# Antibody variants against a winged helix-turn-helix transcriptional regulator

Our target is a winged helix-turn-helix transcriptional regulator: MKGSSVLTNKIESEIELLQRHVQMLKAIMDNEPIGIIRLSELLDHPQHKVRYSMRILEQEGLIKPSPEGAVTTDKLKAFMEQLKVILDDLEKTVKELRTQLAKSDND

Our starting antibody Fv, numbered sequentially along each chain, is: VH: EVQLVQSGAEVKKPGSSVKVSCKASGYTFTSEEMHWVRQAPGQGLEWIGEIFPEEDYANYNQKFKDRATLTVDKSTSTAYMELSSLRSEDTAVYYCARDSYDIDSGTYDTIWGQGTLVTVSS VL: DIQMTQSPSSVSASVGDRVTITCKASQGINNELAWYQQKPGKSPKLLIQAEGKRASGVPSRFSDSGSGTDFTLTISSLQPEDFATYFCQQFMLFTYTFGGGTKVEIK

This is the structural model for those sequences.
């Protein structure tokens, strides 16, 4: 029931994707320049998951190709600051939802 | 056993469209990306694009971006490549292909479909 | 766009010969290169992907070498089943391109 509902499945999927993208971005930051094969081995992720995340990060302008593999761009700092704000807002929303569920349980 | 089975050969007129199917079996369809590659008669291989079935996200060779459309049907484990505004130079064998890498064994496994001949003639 | 220049376009050889095929990338590709074999009327078959990792069932007479922009496929002792066309492919980040192919023919 939980996690199989149309109400929650998409949220769970998008959070998992965000986690993978952030994990990938941080691995690139720590090891740049780095390519798909090394990232796949480092993170123990299938190569296609790595390629997808790298494509999304490149589309967002956070990484770019180089002769030696992927490198981060100068947009990274602003993105990380924006992500912190988004995560703070998400934390607040989650707390509000938990409060609503607690009221429902007491009814 | 992993298999990619493609739709049959097609003869098309210039200006029309073709949609080639690629039915996958023997693996979890959403766990691996699908590539599309073509080969004109007597020529080399040309990458058209790739699709990530789980995310339903396609990435195209710039040459084909305006004419190619890659889609999947997860319920039937089938990938599709549609090419529009066909010209005689689009005559080629079209392949779907799936790569995978097994991190535990360190080996690669590449499966290609049997190819679909598309002939564009007036 | 990363261009892959493959040479020679064809080679005539005898069984037992050592055959060397080269690919040159227009820029560094972080060793993210694959080699394919294609026999007439058949689909391509992966031989080797990156850093000498042979595909399942590929004989050890197939090896690769190279770095930066220059890559080589070597068949140490040509066998009758090795007469085919060979392609390199780069798969570094965001684009995929193939070399023009090298046809290995019976002398």
């Amino acid at each position: 029931m939980k996690g199989s509902s149309v109400l929650t499945n998409k949220i769970e999927s998008e959070i998992e994707l965000l986690q993978r993208h952030v994990q990938m971005l941080k691995a690139i930051m720590d090891n740049e320049p780095i390519g798909i094969i090394r990232l796949s081995e480092l993170l123990d992720h299938p190569q296609h998951k790595v390629r997808y995340s790298m494509r999304i990060l490149e589309q967002e302008g956070l990484i770019k190709p180089s002769p030696e593999g992927a490198v981060t761009t100068d947009k990274l700092k602003a993105f990380m600051e924006q992500l912190k704000v988004i995560l703070d807002d998400l934390e607040k929303t989650v707390k509000e939802l938990r409060t609503q569920l607690a009221k429902s349980d007491n009814d | 056993e992993v298999q990619l089975v493609q739709s049959g050969a097609e003869v098309k007129k210039p200006g029309s469209s073709v949609k080639v199917s690629c039915k996958a079996s023997g693996y979890t369809f959403t766990s691996e990306e699908m590539h599309w590659v073509r080969q004109a008669p007597g020529q080399g291989l040309e990458w058209i694009g790739e699709i990530f079935p789980e995310e339903d996200y396609a990435n195209y060779n710039q040459k084909f971006k305006d004419r190619a459309t890659l889609t999947v049907d997860k319920s039937t484990s089938t990938a599709y490549m549609e090419l529009s505004s066909l010209r005689s130079e689009d005559t080629a064998v079209y392949y779907c292909a799936r790569d995978s890498y097994d991190i535990d064994s360190g080996t690669y496994d590449t499966i290609w479909g049997q190819g679909t001949l598309v002939t564009v003639s007036s | 766009d990363i261009q892959m220049t493959q040479s020679p376009s064809s080679v005539s050889a005898s069984v037992g010969d050592r055959v060397t095929i080269t690919c040159k990338a227009s820029q560094g590709i972080n060793n993210e290169l694959a080699w394919y074999q294609q026999k007439p009327g058949k689909s391509p078959k992966l031989l080797i992907q990156a850093e000498g990792k042979r595909a399942s069932g590929v004989p050890s007479r197939f090896s690769d070498s190279g770095s930066g922009t220059d890559f080589t496929l070597t068949i140490s002792s040509l066998q009758p089943e090795d007469f085919a066309t060979y392609f390199c492919q780069q798969f570094m980040l965001f684009t995929y391109t193939f070399g023009g192919g090298t046809k290995v023919e019976i002398k």

Every structure and outcome here is a computed prediction, with nothing measured in the lab.

## The first loops of VH and VL

Carrying VH Ser31 to Asp, our first mutant probably binds no differently from the starting design, which remains the incumbent, our best so far. Both residues hydrogen-bond to target His48 through their backbone, which may be why the side chain matters little.

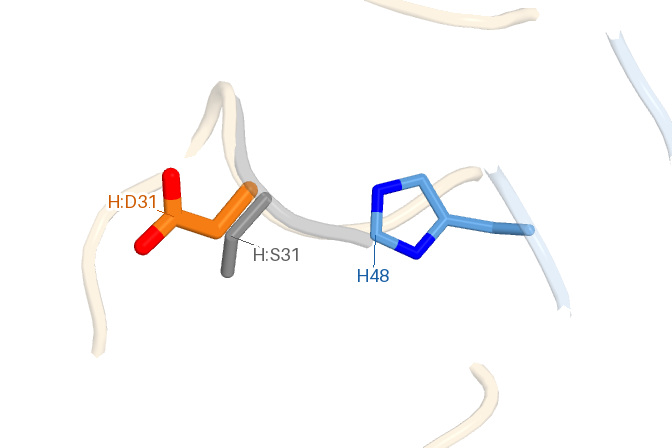
VH Ser31 to Asp beside target His48, with the old side chain gray, the new one orange and target residues blue. In every panel, a dashed line is a polar contact in that particular model; only those that persist from model to model count as bonds in the text.

The mutant bearing VL Gly28 to Tyr is predicted to stick less well than the incumbent. The glycine only grazes target Pro67, and the mutant cannot be placed reliably. Perhaps this loop needs glycine's small size or flexibility, but we have no new contacts to check.

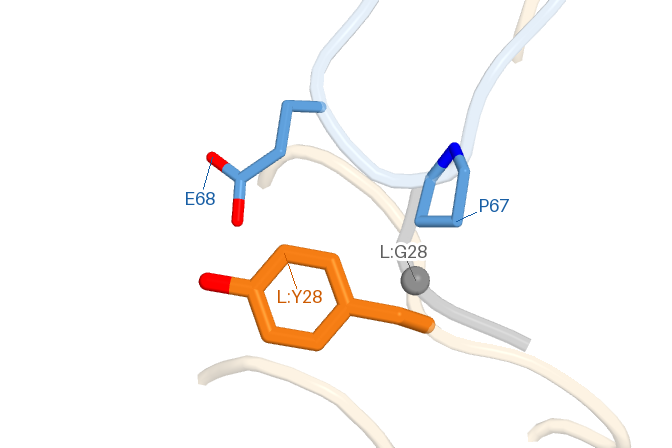
VL Gly28 to Tyr, with target Pro67 and Glu68.

Once VL Gly28 to Ile and VL Glu32 to Tyr are in the sequence, predicted affinity is far lower. In the incumbent, the glutamate rests against target Gly35 and hydrogen-bonds to the backbone of target Ile36. The mutant has no dependable binding geometry, and this pair alone cannot tell us which mutation is responsible.

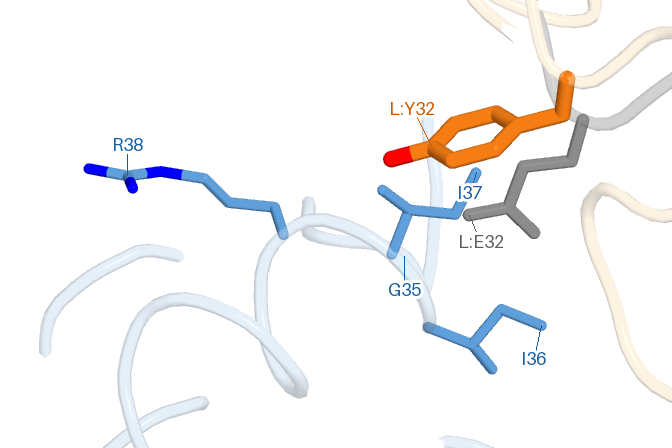
VL Glu32 to Tyr, with target Gly35, Ile36, Ile37 and Arg38.

## Along the target helix from Gln47 to Gln59

With VH Glu55 to Ile and VH Tyr108 to Leu, the antibody is probably about as strong a binder as the incumbent. VH position 55 trades a salt bridge to target Arg20 and contact with Tyr52 for packing against target Ile56. The leucine meets target Gln47 and His48, where the tyrosine hardly engages. The pose shifts and salt bridges form elsewhere, so gains may offset losses.

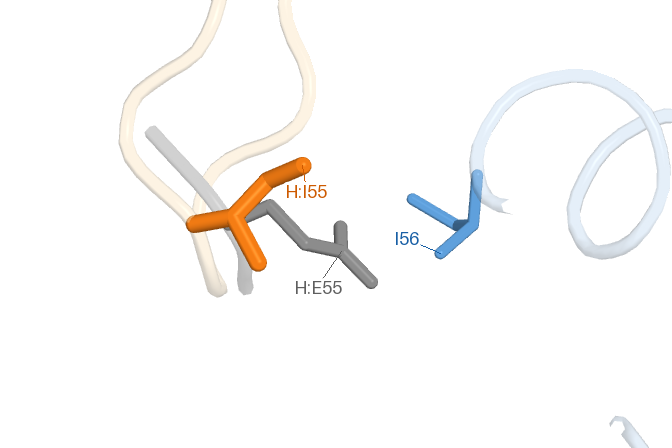
VH Glu55 to Ile near target Ile56, with the old binder laid onto the new pose.

The mutant bearing VH Glu55 to Phe and VL Phe94 to Arg is expected to hold on about as well as the incumbent. The new phenylalanine gives up the bridge to target Arg20 and lies against target Leu17 and Tyr52. The arginine loses the old ring's broad packing, including target Met54 and Ile63, but pairs with target Glu58, a possible compensation.

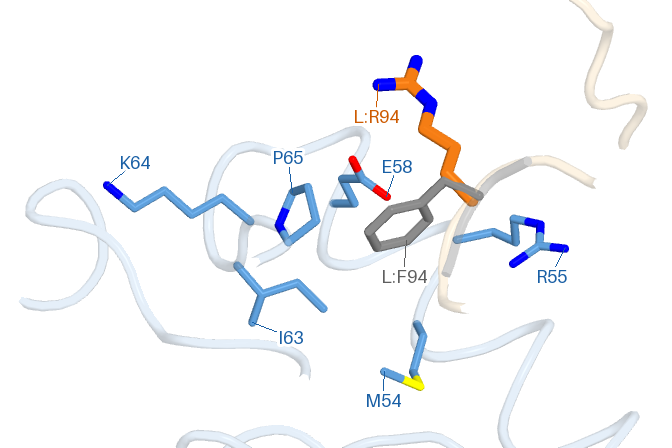
VL Phe94 to Arg, with target Met54, Arg55, Glu58 and Ile63 through Pro65.

With VH Asn59 to Asp in place, computed affinity is essentially unchanged. Aspartate keeps the contact with target Arg55 and adds a salt bridge, which may only repay the cost of stripping water from the charges. We still have our starting incumbent.

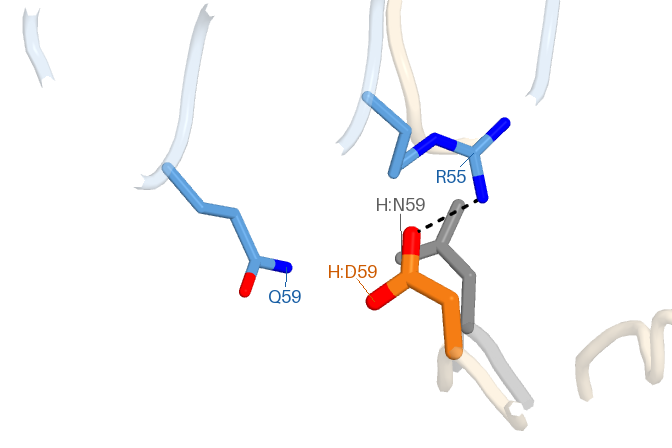
VH Asn59 to Asp, with target Arg55 and Gln59.

Carrying VL Tyr96 to Phe, the antibody is probably a stronger binder, and it becomes the incumbent. The tyrosine scarcely reaches target Arg51, whereas phenylalanine packs against it, suggesting that the ring fits better without its hydroxyl. Elsewhere, VL Glu32 gains a hydrogen bond to the backbone of target Ile37.

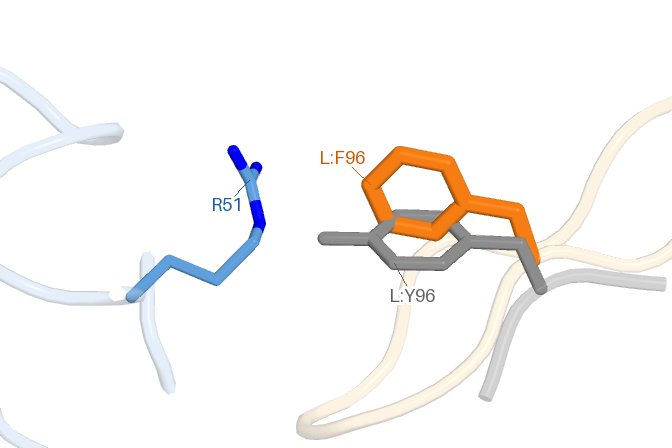
VL Tyr96 to Phe, with target Arg51.

## Around target His48 and the Ile36 backbone

The mutant bearing VH Glu32 to Gly is predicted to stick about as well as the incumbent. In this background either residue only brushes target His48, so the side chain seems dispensable.

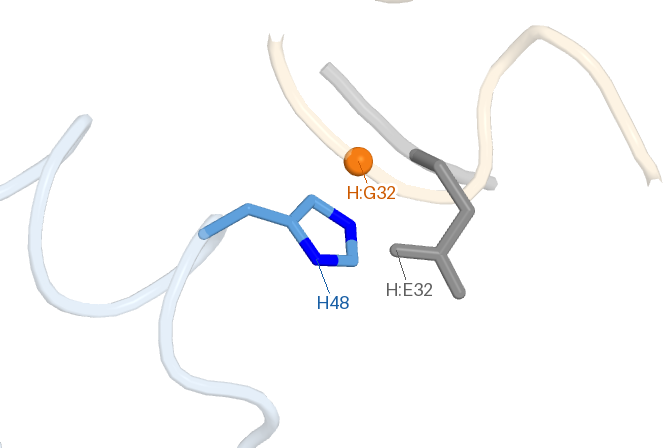
VH Glu32 to Gly, with target His48.

Once VL Glu32 to Tyr goes in alone, expected affinity is far lower. The glutamate hydrogen-bonds to the backbone of target Ile36 and Ile37, while the mutant yields no trustworthy pose. These isoleucines begin a helix, where exposed amide groups welcome a carboxylate, and a bulky neutral ring is plausibly a poor substitute. This mutation could therefore account for the earlier pair's result.

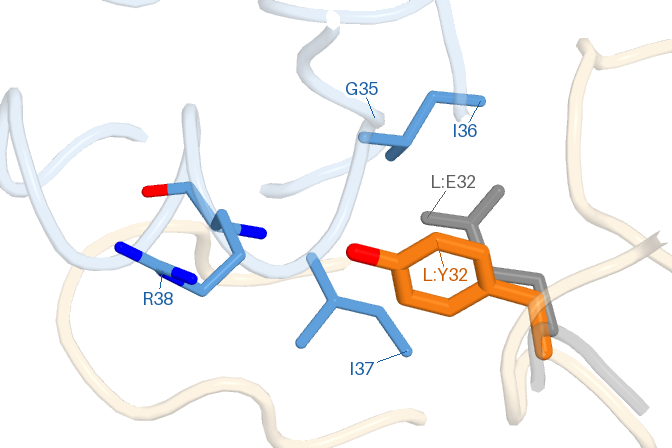
VL Glu32 to Tyr near target Gly35 through Arg38, with the mutant laid onto the earlier design's pose.

Carrying VH Phe52 to Asp, the antibody probably binds much like the incumbent. The ring's packing against target His48, Arg51 and Tyr52 gives way to a salt bridge with target Lys49. This basic patch apparently accepts either chemistry.

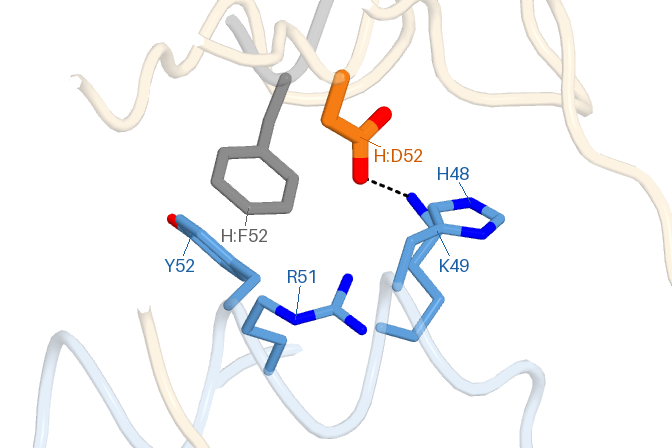
VH Phe52 to Asp, with target His48, Lys49, Arg51 and Tyr52.

The mutant with VH Glu32 to Asp is modelled as holding on about equally well, so the incumbent stays. Both acids merely skim target His48. Salt bridges to target Lys49 and Glu41 disappear elsewhere, at no evident cost.

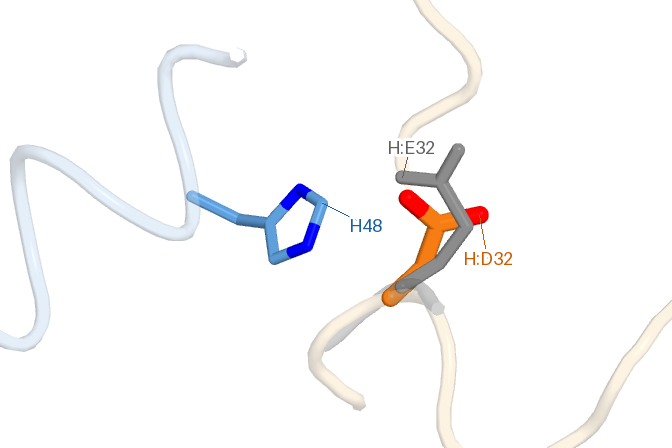
VH Glu32 to Asp, with target His48.

Once VH Glu33 to Asn is in the sequence, predicted affinity is higher, and we carry the mutation forward. Asparagine keeps the contact with target His48 but surrenders a salt bridge to target Arg51. Notice who steps in: VH Asp99 now pairs with that arginine, and VH Glu50 packs against it. Removing one acid may let the others engage more comfortably.

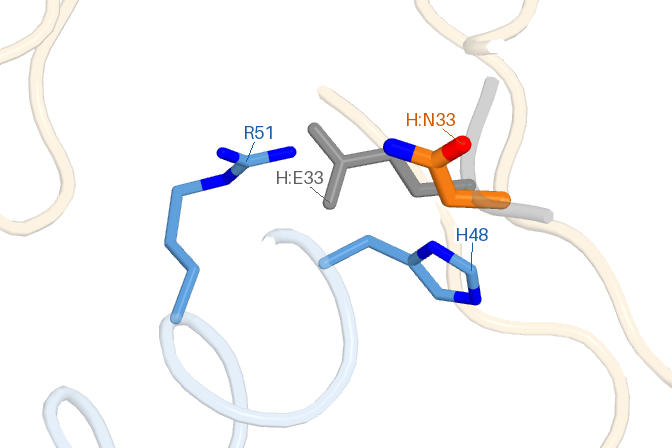
VH Glu33 to Asn, with target His48 and Arg51.

Carrying VH Pro53 to Leu and VL Glu32 to Asp, the antibody is probably a stronger binder than the incumbent, and we keep both. Neither residue at VH position 53 touches the target steadily, so any effect there is presumably indirect. The shorter VL acid retains the hydrogen bonds to the backbone of target Ile36 and Ile37. Meanwhile, VL Gly28 gains a backbone hydrogen bond with target Pro67, and VH His35 bonds to target Arg51. The loops may seat better, but we cannot credit either mutation alone.

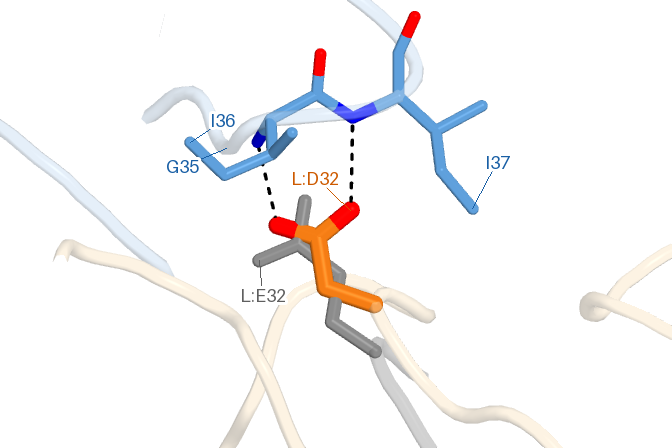
VL Glu32 to Asp, with target Gly35, Ile36 and Ile37.

## Around target Arg55

The mutant bearing VH Asn59 to Asp, now in this background, is expected to stick about as well as the incumbent. A salt bridge to target Arg55 replaces a hydrogen bond and packing with the same residue. It looks like an even trade, and asparagine stays.

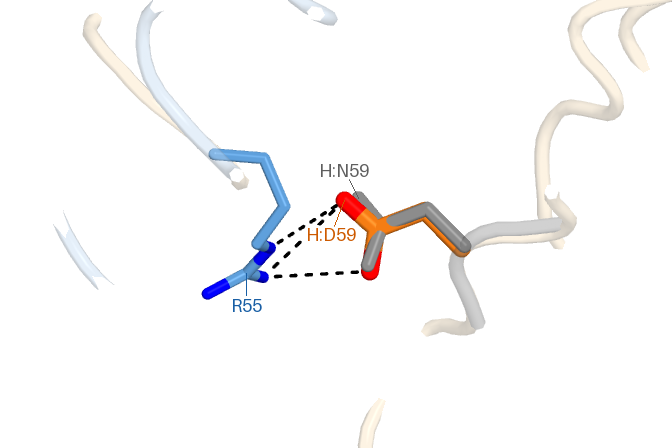
VH Asn59 to Asp, with target Arg55.

With VL Phe94 to Lys in place, computed affinity is lower. The ring lies against target Met54, Arg55 and Glu58, whereas lysine touches target Pro65 and makes a backbone hydrogen bond to target Arg55. Lost packing is a likely cause. The arginine tolerated here earlier has a bridge to target Glu58 that lysine lacks, though it also comes with another mutation and a different background.

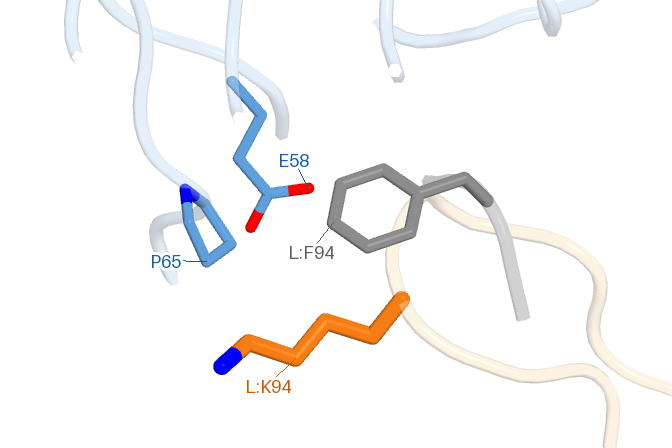
VL Phe94 to Lys near target Glu58 and Pro65, with the old binder laid onto the new pose.

Carrying VH Tyr57 to Arg, the antibody is probably a weaker binder than the incumbent. Arginine preserves the contacts with target Tyr52 and Gln59 but loses those with target Arg55 and Ile56. We can infer a cost from removing the ring, and perhaps from bringing two positive charges together.

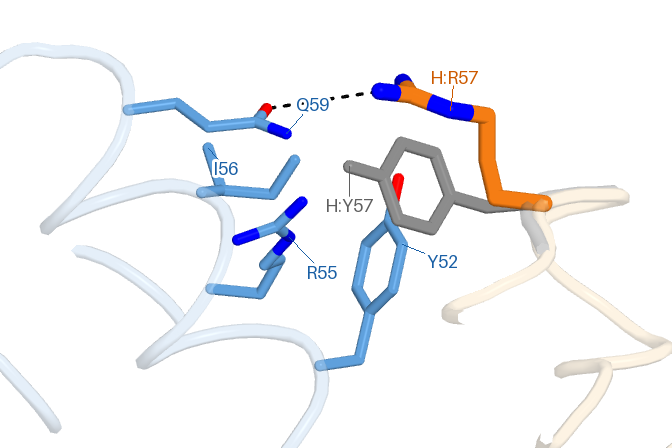
VH Tyr57 to Arg, with target Tyr52, Arg55, Ile56 and Gln59.

## The interface as a whole

The best design in the series combines VH Glu33 to Asn, VH Pro53 to Leu, VL Glu32 to Asp and VL Tyr96 to Phe. It is predicted to bind far better than the start, and confidence in its modelled interface is moderate.

Here is its sequence: VH: EVQLVQSGAEVKKPGSSVKVSCKASGYTFTSENMHWVRQAPGQGLEWIGEIFLEEDYANYNQKFKDRATLTVDKSTSTAYMELSSLRSEDTAVYYCARDSYDIDSGTYDTIWGQGTLVTVSS VL: DIQMTQSPSSVSASVGDRVTITCKASQGINNDLAWYQQKPGKSPKLLIQAEGKRASGVPSRFSDSGSGTDFTLTISSLQPEDFATYFCQQFMLFTFTFGGGTKVEIK

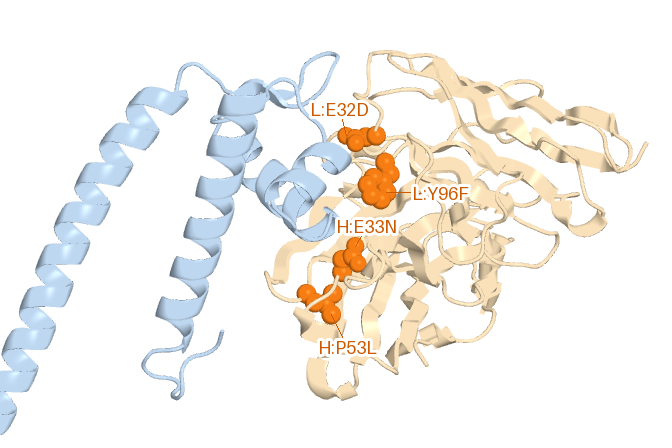
The whole final complex, with the target pale blue, the binder pale orange and side chains that differ from the start as orange spheres.

So what does this target want? The predictions favor an acid at VL 32, facing the backbone of target Ile36 and Ile37, and glycine at VL 28, beside target Pro67. Along the target's basic helix they favor aromatic rings: VL Phe96 on target Arg51, with VL Phe94 and VH Tyr57 around target Arg55. They also prefer neutral asparagine to glutamate at VH 33, leaving VH Glu50 and VH Asp99 to pair with target Arg51.

VH positions 31, 32, 52, 55 and 59 appear to tolerate the substitutions tried, and an extra salt bridge does not by itself raise predicted affinity. What the predictions advise against is tyrosine at VL 28 or VL 32, lysine at VL 94 and arginine at VH 57.